# Mutating a minibinder against a cyanobacterial NTF2-like protein

The target was a nuclear transport factor 2 family protein from Cyanophyceae, possibly a single domain of it.

Target sequence: MVDNNTVKDSVIQKLIDQADIIQTLNRFVLSIDSRDYAAMRDCLTDEINFDYSALFGAVMPSSADELVENVRKNHAGFRAIQHLTANHIVTVDGDKATCTANFAAQHFLPNERGGNLWAVGGRYDYQLMKIQKNWKIYGCKIHVSWTDGNLQLFDLAREQSSITITG

Its site was built from helices, strands and loops, with aromatic and aliphatic side chains interspersed among polar ones. The binder was an 86-residue helical miniprotein.

Starting design: NKAVKKFFKNLLKLLNDPKDRKAARRVEKKVQKKADEDADDDDESEPELLARAIKKVQDDFDNDDDVDDDDRKIISYAYYMAFGFF

The two are predicted to dock like this:
Amino acid sequence: MVDNNTVKDSVIQKLIDQADIIQTLNRFVLSIDSRDYAAMRDCLTDEINFDYSALFGAVMPSSADELVENVRKNHAGFRAIQHLTANHIVTVDGDKATCTANFAAQHFLPNERGGNLWAVGGRYDYQLMKIQKNWKIYGCKIHVSWTDGNLQLFDLAREQSSITITG
Amino acid sequence: NKAVKKFFKNLLKLLNDPKDRKAARRVEKKVQKKADEDADDDDESEPELLARAIKKVQDDFDNDDDVDDDDRKIISYAYYMAFGFF
Repeated sequence: MVDNNTVKDSVIQKLIDQADIIQTLNRFVLSIDSRDYAAMRDCLTDEINFDYSALFGAVMPSSADELVENVRKNHAGFRAIQHLTANHIVTVDGDKATCTANFAAQHFLPNERGGNLWAVGGRYDYQLMKIQKNWKIYGCKIHVSWTDGNLQLFDLAREQSSITITG
Repeated sequence: NKAVKKFFKNLLKLLNDPKDRKAARRVEKKVQKKADEDADDDDESEPELLARAIKKVQDDFDNDDDVDDDDRKIISYAYYMAFGFF
């Protein structure tokens, strides 16, 4: 029969791990929205597996540095990006964990060619590992459920980035 | 290339406007052509070929002032979906 103090300690550790994991995931998306790419990078392991196979049948680049640079480039021309996440379900297994969460990512770019907004919603299936007492993301499987808004924003955002760079 | 077909099949599910769907089919043909041109280049997987082909088509469109506006937005959208985090 398991001692009651040992059960309490195990439950407390799972709660601590769950809180720390959700904190890492929130820092990850908040850092993206705030353009704090050093903070974004700190949430990731060096090698990652960001998996778009639910959408593409493909696994994307394995480097965190490459992901951060891609996000920086893709977001630079938008006035604002906002990720909202919710419904986190965490499963901890030792120094590894998974977390499923719903997301919506709003994109805002005022313009004269159409609507100012484009959004995507779906689910992230995160994979995390504990490295030196810190939980880091090493993988994310992305499932897209819906998109809505002005598709012209993607071309317009690239134009804004080009003007800024050459400016 | 199976990855190109799957990607555009799924992309079409997210598009409602007939003009956008038609543009996606045109862009798919160009992406498939680029992927086929690179197919014997190293032992890269089909998904890696897809990603490179999307980037090459976007680069081509960036250098061509006569590209249909609908095709521009679709390749820019495809690029974001393939290389971005959202």

All structures and binding effects described here were computed, not measured. Each mutant was made from, and compared with, the working design, meaning the best one so far.

## 1. A51K and Y79H

A51K with Y79H gave a better predicted binder, which became the working design. In binder helix 3, Ala51 had made no lasting contact, whereas the longer lysine reached target Met60. Position 79, in helix 4, only grazed target Asn74 with either ring, and binder Phe83 gained a backbone hydrogen bond to target Asn70. The lysine's reach may have helped, but neither mutation was tested alone.

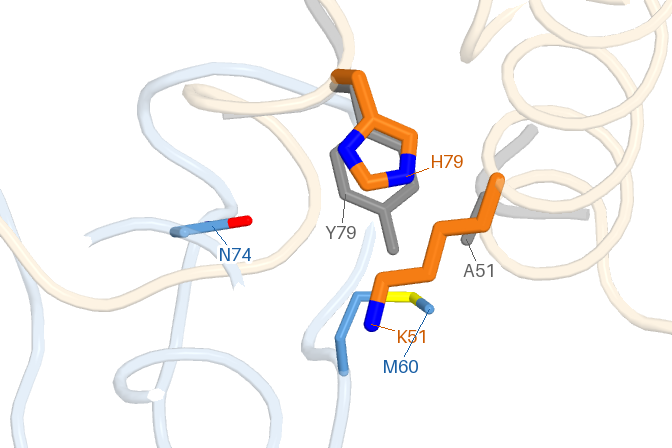
A51K and Y79H with target Met60 and Asn74; old side chains are gray, new ones orange and target residues blue. Throughout, dashed lines are the polar contacts of just the one model drawn; the description keeps to bonds found in a majority of the models.

## 2. Y77L and Y80S

The Y77L, Y80S mutant was a far poorer predicted binder. In helix 4, Tyr80 had lain against target Asn74, His75, His107 and Phe154, hydrogen bonding to both histidines; serine kept only Phe154. Leu77 retained target Leu151 and Phe154 but lost Trp118. The smaller side chains probably left this aromatic surface underfilled.

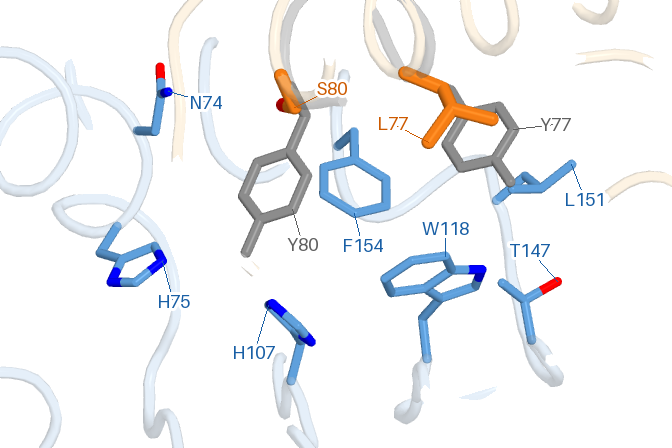
Y77L and Y80S near target His75, His107, Trp118 and Phe154.

## 3. N10V

N10V left predicted binding about the same and was not kept. Valine, in helix 1, still touched target Leu55 but could not make the asparagine's hydrogen bond to its backbone. That bond seemed dispensable, or was offset by new contacts from binder Leu15 to target Leu151 and binder Asn16 to target Thr147.

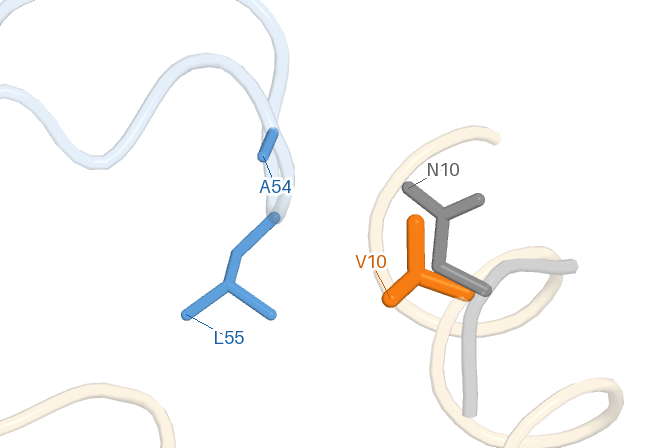
N10V beside target Ala54 and Leu55.

## 4. E48F and Y80Q

Combining E48F and Y80Q made a much poorer predicted binder. Gln80 reached target Asn74 and Phe154 but neither histidine, suggesting that polarity alone could not replace the tyrosine. In helix 3, Glu48 had rested against target Met60, while phenylalanine found no stable partner.

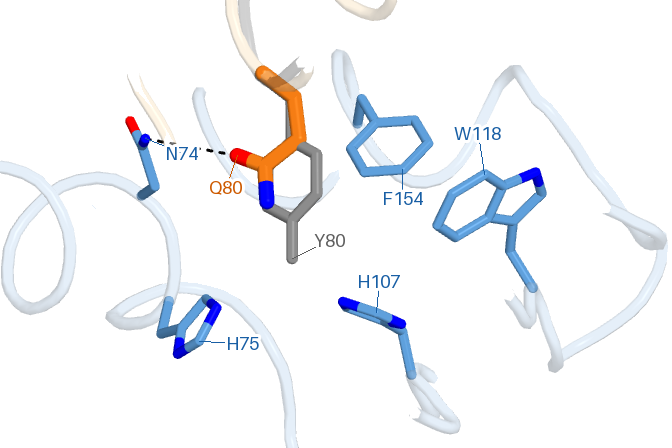
Y80Q among target Asn74, His75, His107 and Phe154.

## 5. Y80K and F86L

With Y80K and F86L, the design was a poorer predicted binder. Lys80 preserved the hydrogen bond to target His75 and the contact with Phe154, but lost Asn74 and His107. At the binder's C-terminus, Leu86 kept target Val120 and picked up Tyr52, but gave up Ile142 and Val144. Either missing ring could have contributed.

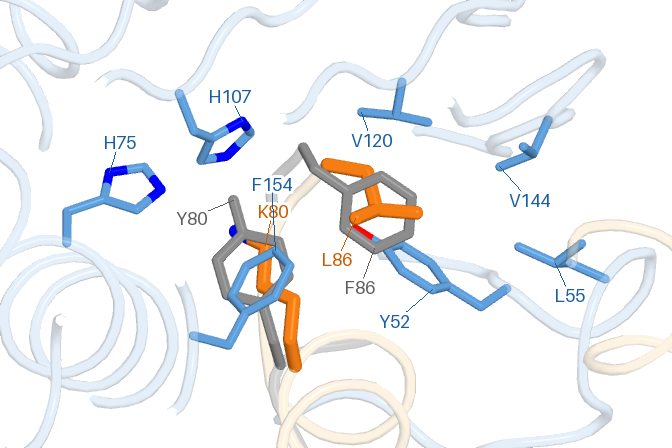
Y80K and F86L with target Tyr52, His75, His107, Val120 and Val144.

## 6. L14F and D20E

L14F plus D20E produced a poorer predicted binder. In helix 1, Phe14 added target Phe56 and Trp146 to the leucine's partners, Val144 and Thr147. Glu20, in helix 2, touched target Leu151 as aspartate had. However, binder Tyr80 lost target His107, and the binder's tail lost backbone hydrogen bonds to target Asn70 and Tyr52. The extra bulk may have unsettled the fit elsewhere.

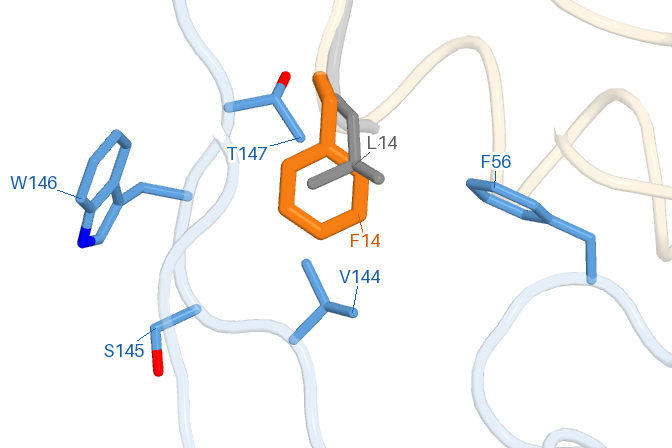
L14F against target Phe56, Val144, Trp146 and Thr147.

## 7. M81K

M81K alone was enough to make a poorer predicted binder. Met81, in helix 4, had lightly brushed target Tyr52, Leu55 and Trp118; lysine brushed only Leu55. Binder Phe86 also lost target Ile142, though it gained a backbone hydrogen bond to His83. A charge was probably costly in such nonpolar surroundings.

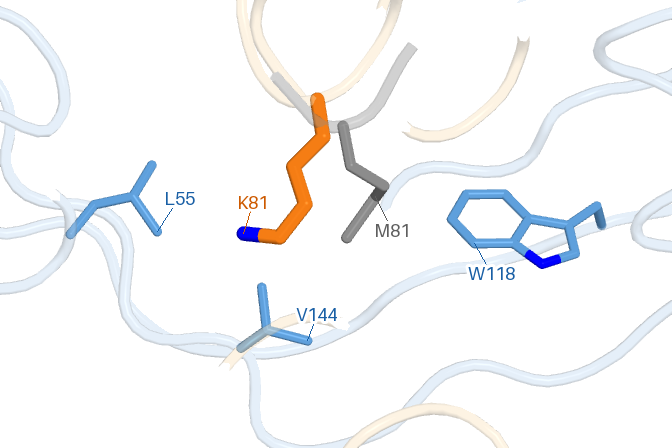
M81K near target Leu55, Trp118 and Val144.

## 8. F7Q and Y80G

The mutant carrying F7Q and Y80G was a far poorer predicted binder. Phe7, in helix 1, had lain against target Phe56, whereas glutamine only skimmed Ser53 and Gly57. Gly80 lost all of the tyrosine's contacts, and the binder shifted on the target. Removing aromatic anchors from separate helices plausibly let it slide, and glycine may also have loosened helix 4.

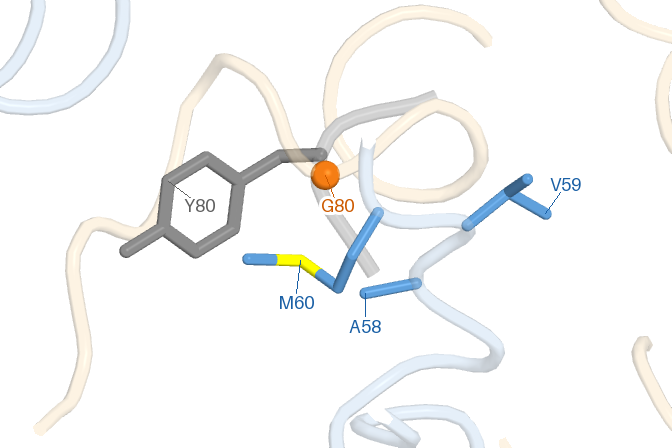
Y80G with target Ala58, Val59 and Met60, the old binder laid onto the new pose.

## 9. K6N and E48L

K6N with E48L was neither a better nor a poorer predicted binder to any clear degree, so the working design stood. In helix 1, Lys6 had hydrogen bonded to the backbone of target Ser53 and leaned on Phe56 and Gly57; the shorter asparagine made only glancing contacts. Leu48 met target Met60 as glutamate had. Both positions appeared tolerant, unless opposing effects cancelled.

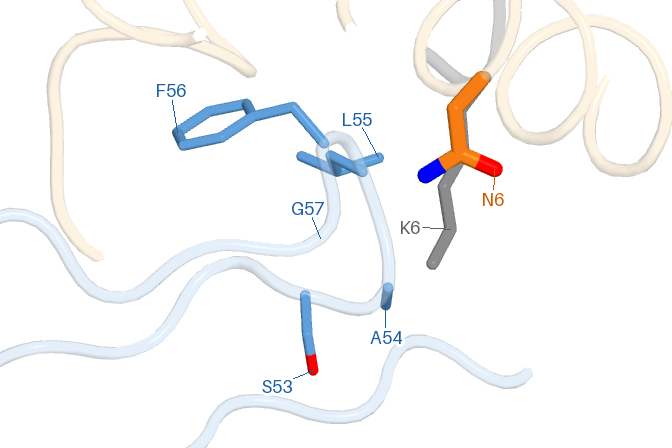
K6N beside the target stretch from Ser53 to Gly57.

## 10. G84A and F85P

A better predicted binder came from G84A and F85P, both in the C-terminal tail, and both were carried forward. Ala84 traded glycine's backbone hydrogen bond to target Tyr52 for packing against Tyr52 and Asn70. Pro85 also met Tyr52, abandoning the phenylalanine's contacts with target Phe28, Ile32, Phe50, Tyr124 and Ile142.

Elsewhere, binder Lys51 gained a salt bridge to target Glu66, and binder Tyr80 a backbone hydrogen bond to target Asn74. Alanine and proline both restrict the backbone, so a stiffer, better seated tail may have outweighed the lost hydrophobic contacts.

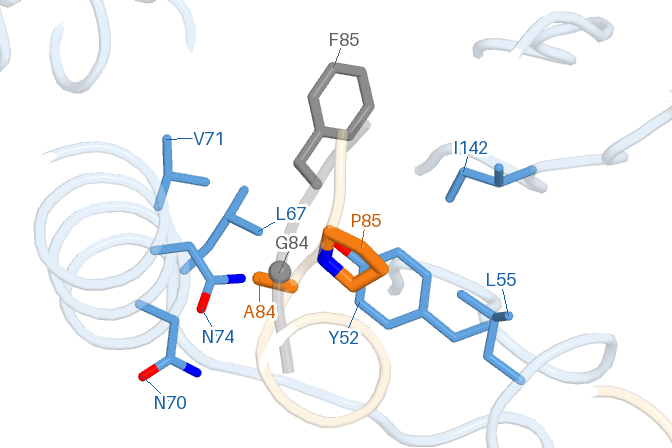
G84A and F85P near target Tyr52, Asn70 and Ile142.

## 11. R72I and M81A

R72I and M81A together yielded a much poorer predicted binder. In helix 4, Ile72 sat more firmly against target Asp155 than arginine had, but could not complement its charge. Ala81 lost the contact that methionine now made with target Trp118, and neighbouring binder Tyr80 lost target His107 and its backbone bond to Asn74. As with M81K, a long nonpolar side chain seemed to be missed, although R72I may have shared the blame.

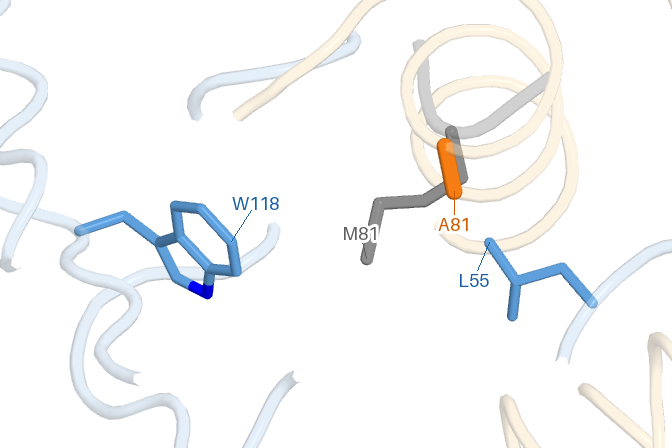
M81A with target Leu55 and Trp118.

## 12. F7L and L14A

Shrinking helix 1 side chains with F7L and L14A gave a poorer predicted binder. Leu7 still reached target Phe56, but Ala14 lost Val144 and only grazed Thr147. The salt bridge from binder Lys51 to target Glu66 also disappeared. Together with mutant 6, this suggested that leucine was about the size for position 14, though neither mutation there was isolated.

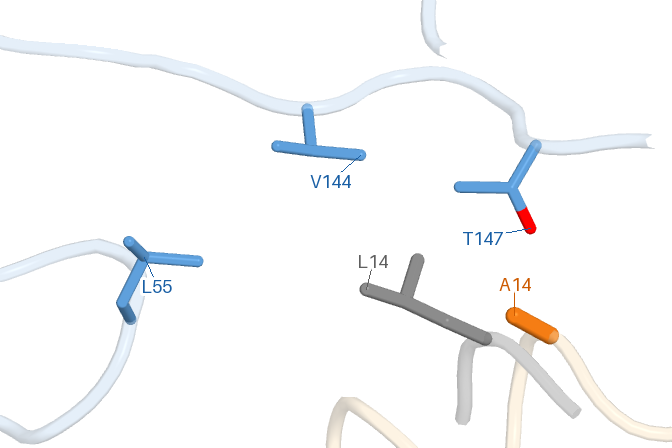
L14A near target Leu55, Val144 and Thr147.

## 13. S76F

The single mutation S76F made a poorer predicted binder. Ser76, in helix 4, had touched target Phe154 and Asp155, hydrogen bonding to the latter. Phenylalanine kept those neighbours and reached Arg158, but could not form the bond. Binder Gln58 lost its own contact with target Arg158, and binder Lys51 its salt bridge. This charged patch seemed to suit a small hydroxyl better than a ring.

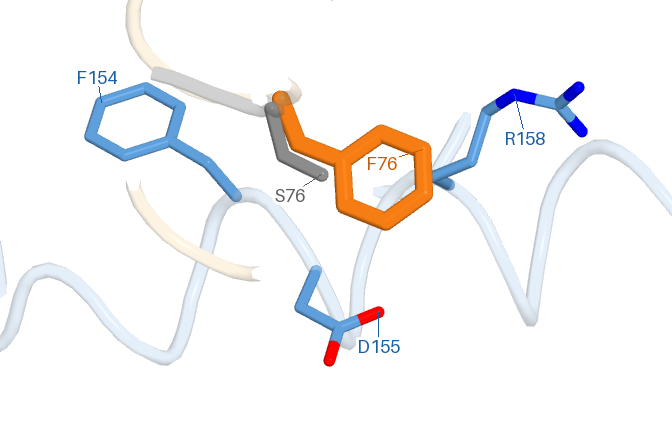
S76F against target Phe154, Asp155 and Arg158.

## 14. N10Q and Y77T

Pairing N10Q with Y77T resulted in a poorer predicted binder. Gln10 made fuller contact than asparagine had, meeting target Leu55 and Phe56. Thr77, however, kept only target Phe154, losing Trp118 and Leu151. Since position 10 had tolerated valine, the missing tyrosine was the likelier cause.

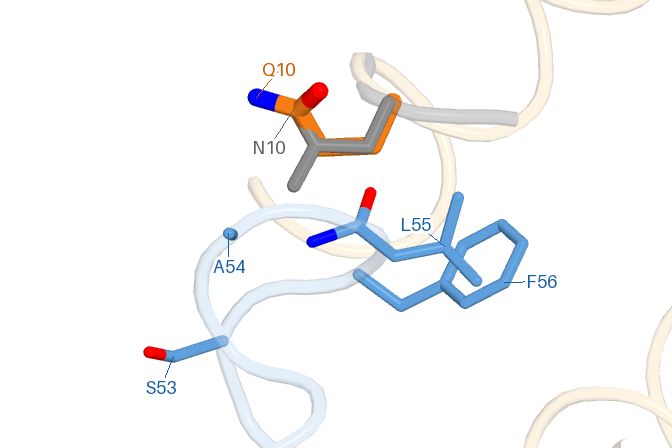
N10Q beside target Ala54, Leu55 and Phe56.

## 15. K73I

K73I gave a better predicted binder and joined the working design. Lysine and isoleucine at this helix 4 position both lay against target Leu151 and Gln152, so the contacts alone did not explain the gain. An uncharged, branched side chain may simply have covered Leu151 more favorably.

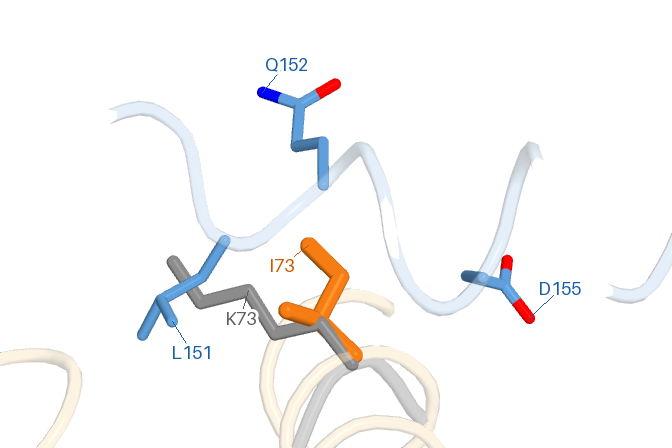
K73I with target Leu151, Gln152 and Asp155.

## 16. H79R and Y80A

The H79R, Y80A mutant was a far poorer predicted binder. His79 had only skirted target Asn74, while arginine brought a positive charge close to target Arg158. Ala80 kept target Phe154 but lost Asn74 and both histidines, and binder Phe86 lost target Ile142. Charge repulsion probably compounded the loss of the tyrosine.

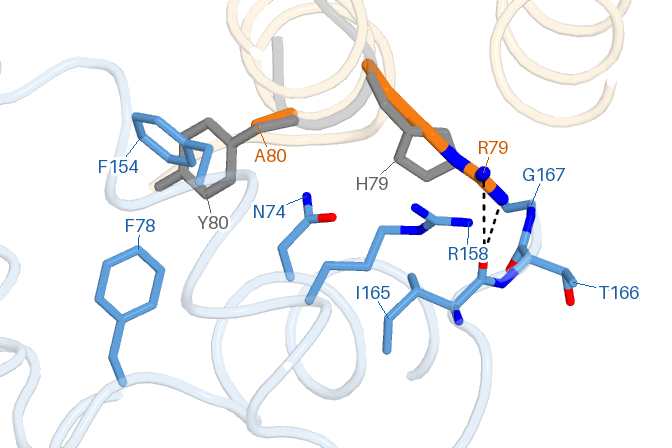
H79R and Y80A near target Asn74, Phe154 and Arg158.

## What the target wants

The best design was mutant 15, carrying A51K, Y79H, K73I, G84A and F85P. It was a far better predicted binder than the start, with a confidently modelled interface.

Final design: NKAVKKFFKNLLKLLNDPKDRKAARRVEKKVQKKADEDADDDDESEPELLKRAIKKVQDDFDNDDDVDDDDRIIISYAHYMAFAPF

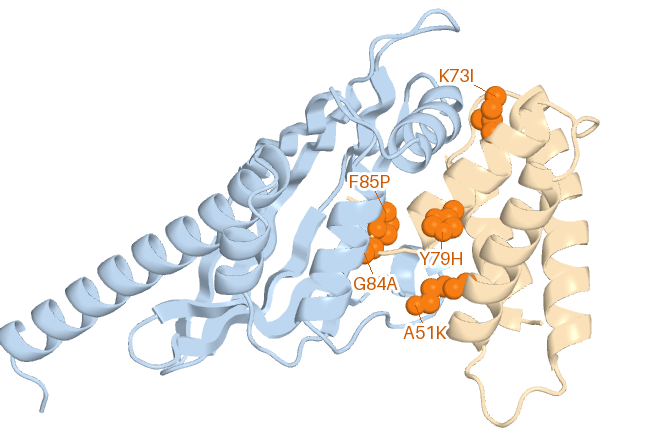
The final complex, with the target pale blue, the binder pale orange and side chains that differ from the start as orange spheres.

The predictions favored an interface centred on binder helix 4. Tyr80 offered a ring to target Phe154 and hydrogen bonds to His75 and His107; every mutant replacing it fared worse, though each carried a second mutation. Around it, the preference was for an aromatic at 77 reaching target Trp118, a long nonpolar residue at 81, a small hydrogen bonder at 76 facing target Asp155, and isoleucine over lysine at 73.

Beyond that helix, the favored design had Phe7 on target Phe56, a medium aliphatic at 14 beside target Val144, Lys51 reaching target Met60 and Glu66, and Asp62 paired with target Arg158. Its Ala84–Pro85 tail ended in Phe86, set among target Phe103, Trp118, Val120, Ile142 and Val144. Binder positions 6, 10 and 48 looked more forgiving.

The predictions argued against shrinking the aromatic anchors, placing a charge at 81, adding bulk at 76 and probably 14, or bringing a positive charge near target Arg158.